Target: TlpA family protein disulfide reductase, Terrabacteria group: MARKEPLTGASGVARVSRPSADFTLPLFSGGNLTLSSLRGKPVVINFWASWCVPCREEAPILERTWRLYKDKGVTFIGVDIQDRESDARAYIKEFGITYPNGPDIGGKFTIDYGVSGIPVTFFVNREGLIVSRWVGAINERILVSRIEDLLR
Binder at the start, a 93-residue minibinder and the first template: DEGPVTEEDIEEHIESVPFDIQNLILTIIVWEEHIAFLKAHFAAEYEDPSEEEEEALAEKIRKSRIRFVKFMAKKIGELLLKIRKFLIRLARN

Folding the sequences together gives this model.
């Protein structure tokens, strides 16, 4: 019998803090967002696609939690992969997503972050280090817990 | 797009349909991984689950399956309509 793990064995895989690969994300809302410009603030990075059913299942949780935390010093970023721009924009509209989102054109960010499946959520501290990763749909309890850890 | 089908239209269609099919296949793979994730998370959280805890997992999977089936039906329908519209337009050339 495999050892019991609280979050599927994949959660917290990044037990050794490692630098987050920098990127400049072109935003669906216009303009760009460079991850390294956010040093000093924790960042929650979520990789998703409009056709990803478990992404759609977690989307309300991400937006609700973003709204609770947006004024508390954390930033959320959504990275859309393998998707049509029109489908991605429809997804954002459907779920009322208000944090920054943009496409991973060419797949570079997916590769740099070692994303092999979606959804996946990375938790980046104020120094730009990935301190934990959650593979699969995330629930509110875990998301809040990881954000509170970042804010300490 | 109205009017005769151009070579550019044909090229766009030939690229677009396989992309949509690839995403349908990825949707299946990602959903199967999601179900495995839910089961693995349950197994990690509970060593000796109660009947109530087992039923909660079953309900979560059932709801996810309904969402998955509805999504696939919608996307397959949209893809078939796109193909039909293109073929009818091409037949007018």
């Amino acid at each position: 019998m495999a050892r019991k793990e609280p979050l599927t064995g994949a959660s917290g895989v990044a037990r050794v803090s490692r630098p987050s690969a920098d990127f400049t994300l072109p935003l669906f809302s216009g303009g760009n967002l460079t991850l390294s410009s956010l040093r000093g603030k924790p960042v929650v990075i979520n990789f998703w696609a409009s056709w990803c059913v478990p992404c759609r299942e977690e989307a309300p949780i991400l937006e609700r939690t973003w709204r609770l935390y947006k004024d508390k010093g954390v930033t959320f970023i959504g990275v859309d992969i393998q998707d049509r721009e029109s489908d991605a924009r429809a997804y954002i509209k459907e779920f009322g997503i208000t944090y920054p989102n943009g496409p991973d054109i060419g797949g570079k960010f997916t590769i740099d972050y070692g994303v092999s499946g979606i959804p996946v959520t990375f938790f980046v501290n104020r120094e730009g280090l990935i301190v934990s990763r959650w593979v699969g749909a995330i629930n509110e309890r875990i998301l809040v817990s990881r954000i509170e850890d970042l804010l300490r | 797009d109205e009017g005769p089908v151009t070579e550019e239209d044909i090229e766009e269609h030939i690229e677009s349909v396989p992309f949509d099919i690839q995403n349908l296949i990825l949707t299946i793979i990602v959903w199967e991984e999601h179900i495995a994730f839910l089961k693995a998370h349950f197994a990690a959280e509970y060593e000796d689950p109660s009947e109530e805890e087992e039923e909660a997992l079953a309900e979560k999977i059932r709801k996810s399956r309904i969402r998955f089936v509805k999504f696939m039906a919608k996307k397959i329908g949209e893809l078939l309509l796109k193909i039909r519209k293109f073929l009818i337009r091409l037949a007018r050339n």
Every structure and every binding effect below was computed; none was measured.

The first mutation was L26F, in helix 1 of the binder. In the template, L26 packed against W51 and Q82 of the target. Due to L26F, the predicted interaction was heavily undermined. The new phenylalanine was modeled against the same two target residues, while F37 and H41 of the binder gained contacts with V135 and W134. The contact list therefore doesn't explain the loss. One possibility is that the larger aromatic ring fitted less well in the space leucine had filled. L26 was kept.

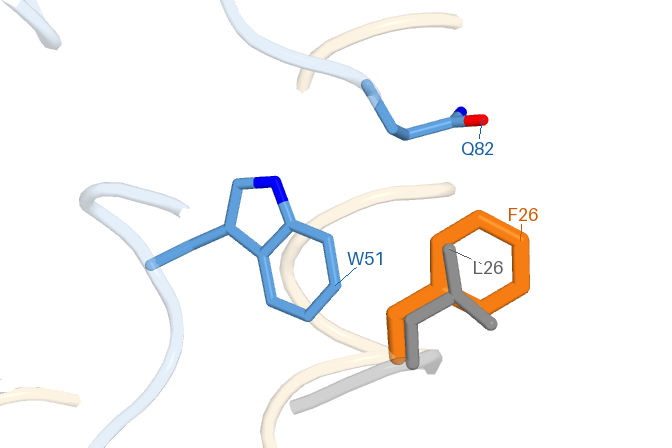
Close-up of L26F, with the old side chain in gray, the new one in orange, and target residues W51 and Q82 in blue. Dashes in these pictures mark polar contacts in a single prediction; a bond that most other predictions lack is treated as absent in the text.

The next variant carried two mutations in helix 2, F71E and K82F. F71 packed on W51, V53 and R56 of the target, whereas K82 sat close to R84, a residue of like charge. What was modeled in this case was the pair together, and it appeared to impair binding to the target severely. Neither new side chain could be placed with confidence. Swapping an aromatic ring for a negative charge beside W51 and V53 probably cost nonpolar packing, but K82F was never tried alone, so the blame can't be divided. The template was unchanged.

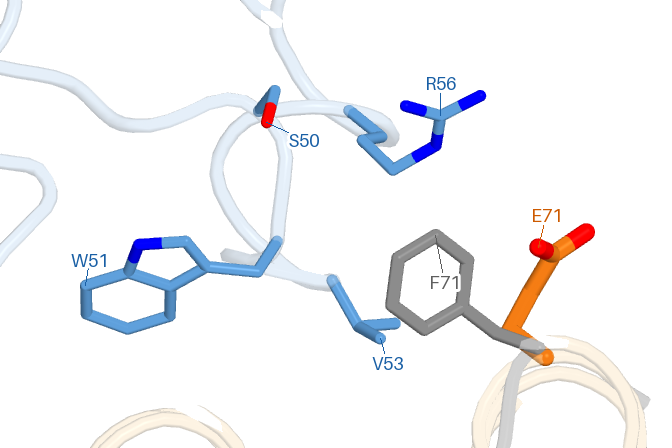
Close-up of F71E, laid onto the earlier design's pose, with target residues S50, W51, V53 and R56.

H34I and A43D were then made together, both in helix 1. H34 packed on P54 of the target and hydrogen-bonded to E57; A43 offered a hydrogen bond from its own backbone to K4. Relative to the template, H34I with A43D probably bound far worse, according to the prediction. No reliable placement came out for either new residue. Isoleucine can't replace histidine's hydrogen bond to E57, which may be part of the reason, though A43D could also have contributed. Neither mutation was carried forward.

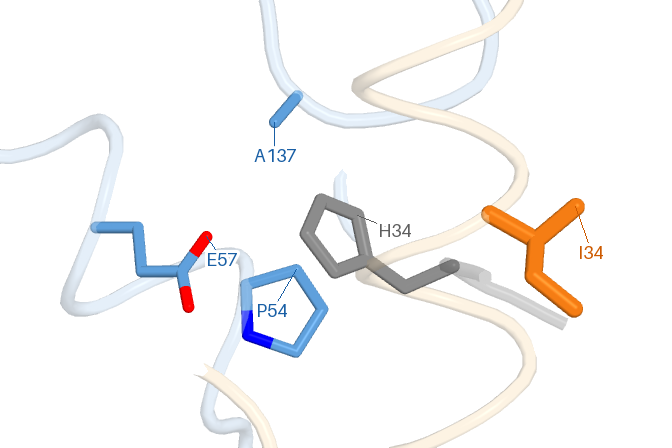
Close-up of H34I, laid onto the earlier design's pose, with target residues P54, E57 and A137.

K75Y changed a helix 2 lysine that made only a marginal contact with D87 of the target. Predicted affinity for the target after K75Y: about unchanged. The tyrosine lightly touched W51 instead, and H41 of the binder gained packing on W134. With so little contact at position 75 before or after, a small effect was plausible. The template kept K75.

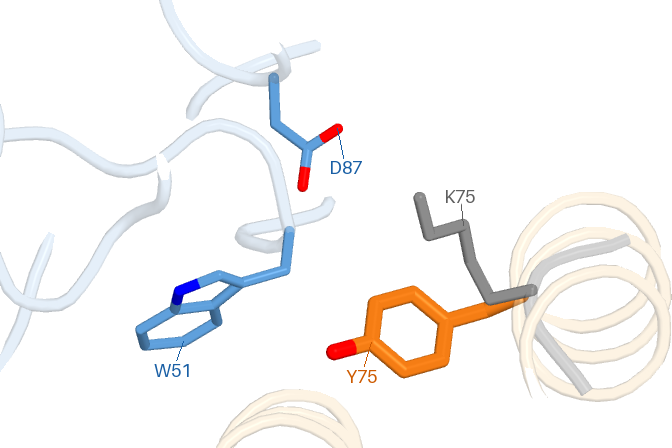
Close-up of K75Y, with target residues W51 and D87.

W31I was tested next. W31, in helix 1, packed on V53 in one of the target's helices. The W31I variant was predicted to lose a great deal of affinity for the target. The isoleucine had no dependable modeled position at the interface. Both side chains are nonpolar, so the likely difference was size: isoleucine offers much less surface than tryptophan to lay against V53. W31 stayed in the template.

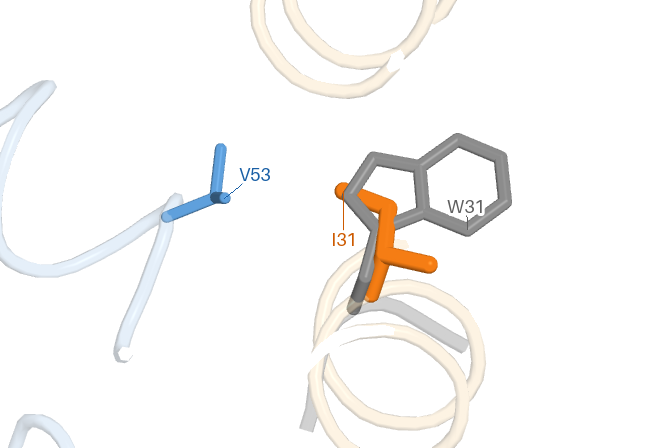
Close-up of W31I, with target residue V53.

Another double variant combined F19K in helix 1 with R67K in helix 2. F19 packed across Q82, D83 and R84 of the target, while R67 packed on E57 and formed a salt bridge with it. Due to F19K and R67K, the predicted interaction was heavily undermined. K19 held no lasting contact with the target, and K67 kept its packing on E57 but not the salt bridge. Elsewhere, N23 lost a hydrogen bond to Q82 and E45 its salt bridge with R141, while F37 and H41 gained contacts with V135 and W134. Losing the aromatic surface at position 19 probably hurt, but the two mutations weren't separated. Both were dropped.

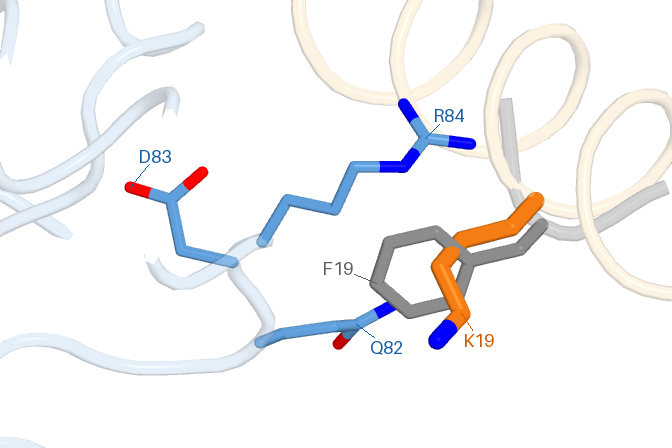
Close-up of F19K, with target residues Q82, D83 and R84.

V30T and R65E came next as a pair. V30, in helix 1, packed on W51, P54 and I118 of the target; R65, in helix 2, had no stable target contact. What was modeled in this case was V30T with R65E, and it appeared to enhance binding to the target, by a clear margin. T30 packed on C52 and P54, giving up W51 and I118, and E65 still made no lasting contact. The contacts don't account for the gain, and this variant alone can't say which mutation supplied it. Both were carried forward, so the template now had T30 and E65.

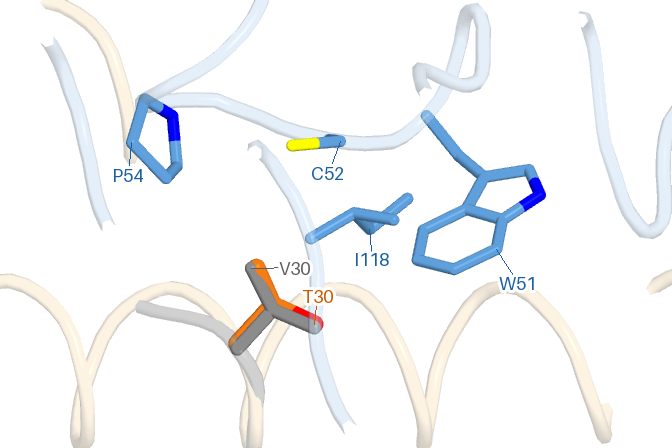
Close-up of V30T, with target residues W51, C52, P54 and I118.

Position 30 was then changed again, by T30E. The threonine it replaced packed on C52 and P54. Relative to the template, T30E probably bound far worse, again by prediction. E30 did find partners: it packed on W51 and G117, and its side chain hydrogen-bonded to the backbone of I118. That apparently didn't compensate for placing a negative charge among largely nonpolar neighbors. The template kept T30.

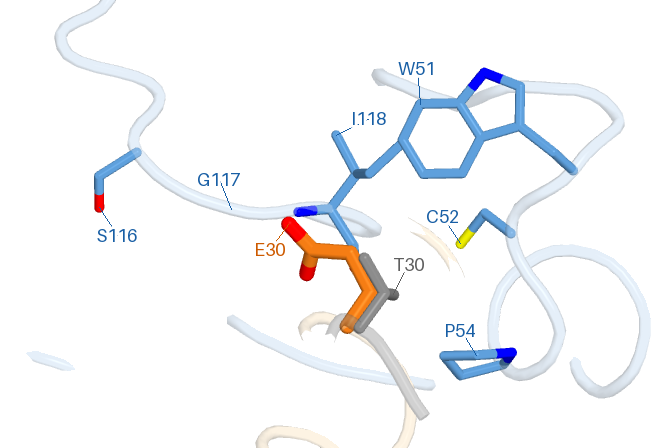
Close-up of T30E, with target residues W51, C52, P54, S116, G117 and I118.

N23Q and T30V were introduced together in helix 1. N23 packed on W51 and made hydrogen bonds to both the side chain and the backbone of Q82 in the target; T30 packed on C52 and P54. Predicted affinity for the target after N23Q and T30V: reduced. Q23 kept its packing on W51 but neither hydrogen bond to Q82, V30 packed on W51, C52 and P54, and F19 lost its contact with D83. Glutamine carries the same amide group on a longer side chain, so the extra length may have spoiled the fit to Q82. The pair alone couldn't prove this, and neither mutation was kept.

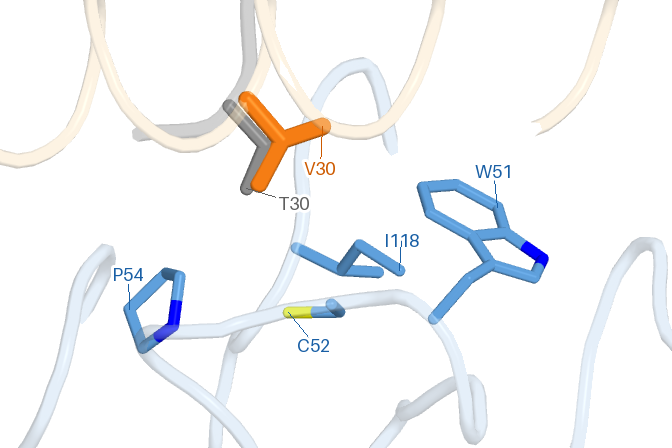
Close-up of T30V, with target residues W51, C52, P54 and I118.

T27G in helix 1 was paired with R67M in helix 2. The T27 side chain hydrogen-bonded to the backbone of W51 in the target, while R67 packed on V53 and E57 and formed a salt bridge with E57. The T27G and R67M variant was predicted to lose much of its affinity for the target. The model gave no trustworthy placement for either new residue. Glycine has no side chain with which to make the bond to W51, and methionine has no charge to pair with E57, so either change could have contributed. Both were discarded.

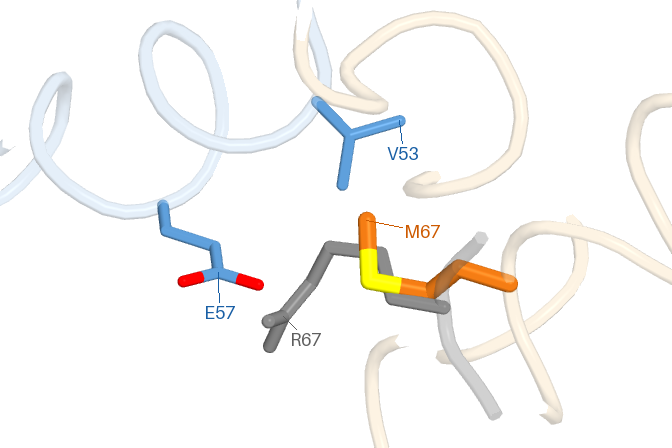
Close-up of R67M, laid onto the earlier design's pose, with target residues V53 and E57.

Q22F and A40V, both in helix 1, followed. Q22 made only slight contact with Q82 of the target in this template, and A40 packed on L7. Due to Q22F and A40V, the predicted interaction was essentially undisturbed. F22 packed on Q82, whereas V40 had no stable target contact. A gain at one position may have offset a loss at the other, but the pair can't show that. The template remained without them.

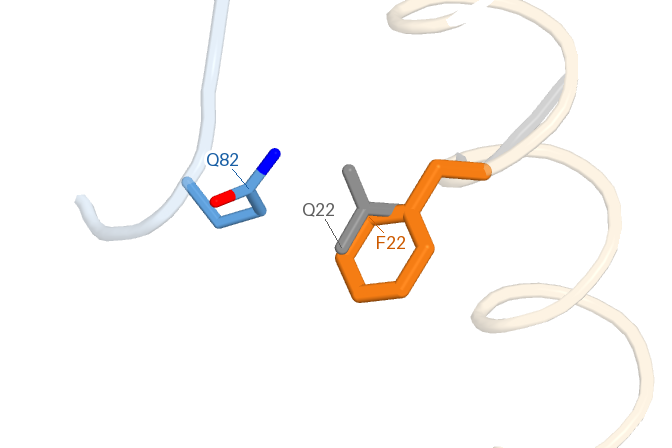
Close-up of Q22F, with target residue Q82.

T27V changed position 27 alone. As before, the threonine's side chain was hydrogen-bonded to the backbone of W51. What was modeled in this case was T27V, and it appeared to impair binding to the target severely. V27 couldn't be positioned with confidence. Valine is close to threonine in size but lacks the hydroxyl group, so the lost hydrogen bond is the likely reason. The result also makes T27G a plausible source of the earlier double variant's loss. T27 was retained.

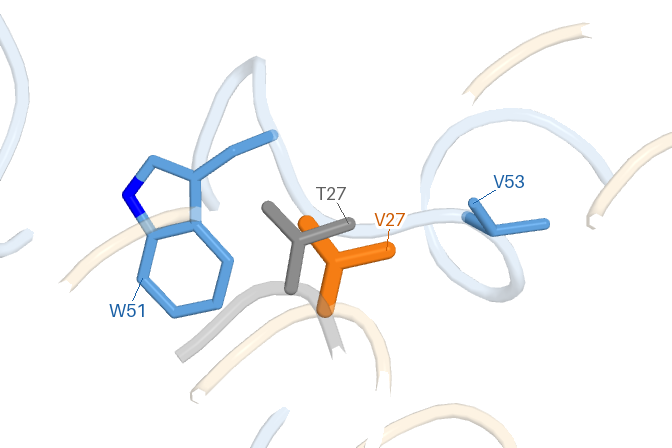
Close-up of T27V, with target residues W51 and V53.

F37L altered a helix 1 residue that packed on T8 and W134 of the target. Relative to the template, F37L probably bound better, by a clear step in the prediction. L37 made only light contact with V135 and G136, so the variant scarcely used the surface that phenylalanine had covered. The listed contacts don't explain the improvement; a smaller side chain may simply have sat more comfortably there. F37L joined V30T and R65E in the template.

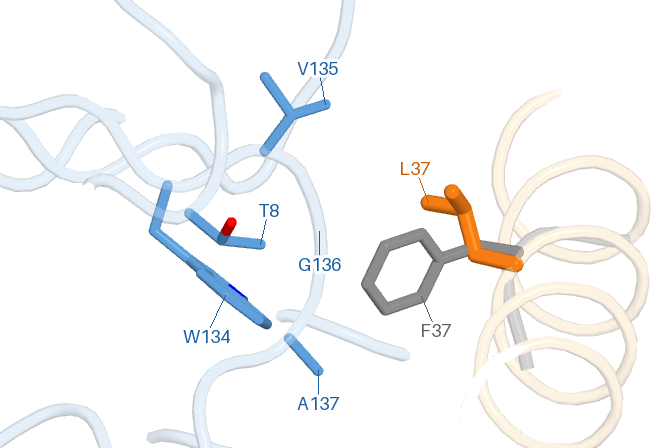
Close-up of F37L, with target residues T8, W134, V135, G136 and A137.

R67M was now tried by itself in helix 2, where R67 packed on V53 and E57 and held a salt bridge with E57. Predicted affinity for the target after R67M: about unchanged. M67 packed on the same two target residues without the salt bridge. Methionine's long, nonpolar side chain may have preserved enough packing to make up for the missing charge pair. With R67M tolerated here, the earlier loss alongside T27G pointed more strongly to position 27. The template kept R67.

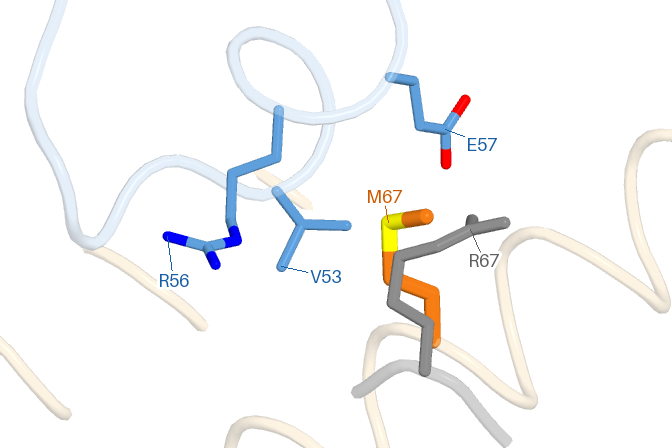
Close-up of R67M, with target residues V53, R56 and E57.

S64A removed a small polar group from helix 2, where S64 hydrogen-bonded to E57 of the target. The S64A variant was predicted to lose affinity for the target, plainly but not drastically. A64 had no steady target contact. N23 also lost its hydrogen bond to the backbone of Q82, T30 its packing on C52 and R67 its packing on E57, while L26 gained contact with Q82. Alanine can't form the serine's side-chain hydrogen bond, which probably explains part of the loss. S64 stayed.

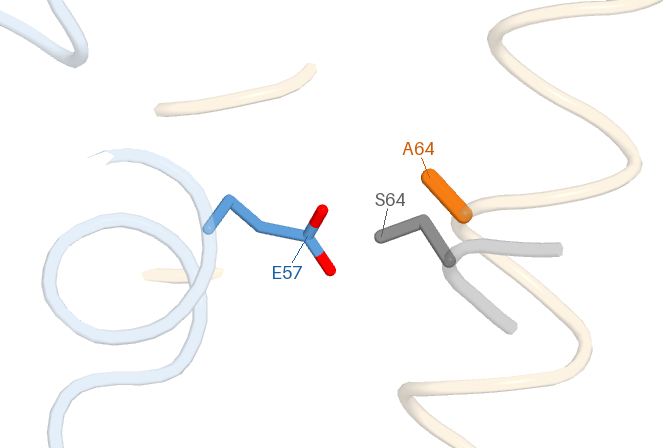
Close-up of S64A, with target residue E57.

S64V tested a bulkier nonpolar residue at the same position, again replacing the serine that hydrogen-bonded to E57. Due to S64V, the predicted interaction was heavily undermined. V64 made only a glancing contact with E57. T30 lost its packing on C52 and P54, and W31 its packing on V53. Like alanine, valine lacks the hydroxyl group; its added bulk may have made matters worse. The template was unchanged.

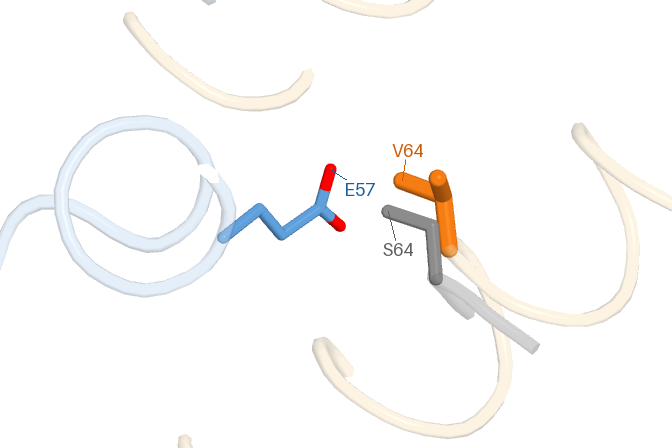
Close-up of S64V, with target residue E57.

T30V, seen earlier beside N23Q, was made alone. T30 packed on C52 and P54 of the target. What was modeled in this case was T30V, and it appeared to leave binding to the target about unaffected. V30 packed on W51, C52, P54 and I118, and L26 gained contact with Q82. Threonine and valine are similar in size, which may be why either served. This made N23Q the likelier cause of the earlier double variant's loss. T30 was kept.

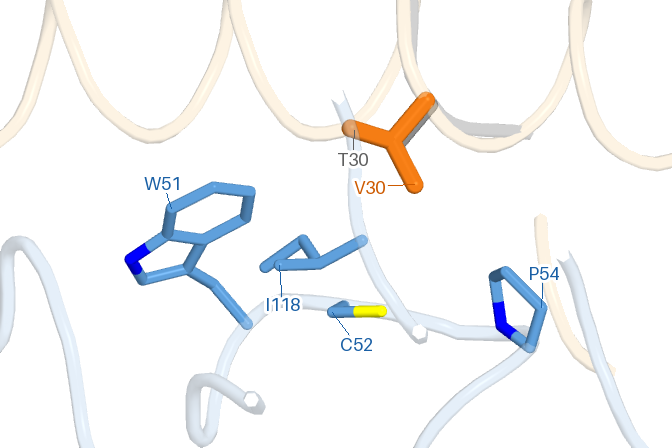
Close-up of T30V, with target residues W51, C52, P54 and I118.

H34W replaced the helix 1 histidine that packed on P54 and E57 and hydrogen-bonded to E57. Relative to the template, H34W probably bound worse, a plain loss in the prediction. W34 kept a hydrogen bond to E57 and packed on P54, G136 and A137, but S16 at the other end of the contact area lost a hydrogen bond to R84. The larger ring system may have fitted less well, though its own contacts don't show why. H34 was retained.

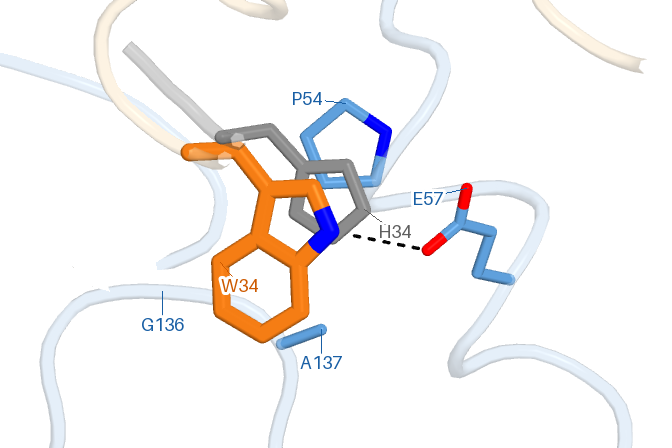
Close-up of H34W, with target residues P54, E57, G136 and A137.

The best design overall was therefore the start plus V30T, R65E and F37L, predicted to bind far better than the start: DEGPVTEEDIEEHIESVPFDIQNLILTIITWEEHIALLKAHFAAEYEDPSEEEEEALAEKIRKSEIRFVKFMAKKIGELLLKIRKFLIRLARN

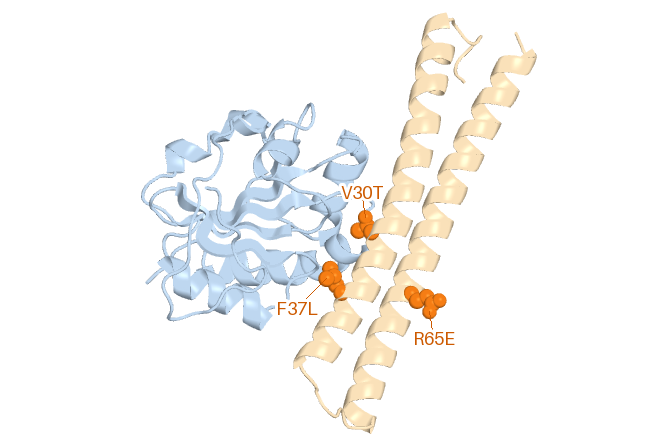
The whole final complex, with the target in pale blue, the binder in pale orange, and side chains that differ from the start as orange spheres.

The predictions favor a binder that covers W51, V53 and P54 with well-fitted nonpolar side chains and meets the polar groups around them with precise hydrogen bonds. At position 31, tryptophan was favored over isoleucine against V53; at 26, leucine over phenylalanine beside W51. F71 and F19 probably matter as aromatic surface, but each was tested only in a pair.

Among the polar positions, T27 looked essential for its bond to the backbone of W51, since valine alone failed and glycine failed in a pair. S64 and H34 both served E57: alanine and valine were worse at 64, and tryptophan was worse at 34. N23, bonded to Q82, appeared better than glutamine, with some doubt because that test was paired. R67 tolerated methionine, so its salt bridge with E57 seemed dispensable as long as the packing remained.

Position 30 accepted threonine or valine but not glutamate, so a small, uncharged side chain is favored near C52 and P54. Since valine matched threonine there, R65E may have supplied much of the gain from that pair, though it was never isolated. At 37, leucine was favored over phenylalanine even with fewer contacts, a reminder that more contact doesn't always mean better predicted binding. What to avoid is negative charge at position 30, loss of the hydrogen-bonding groups at 27 and 64, and extra bulk at 26, 34 or 64.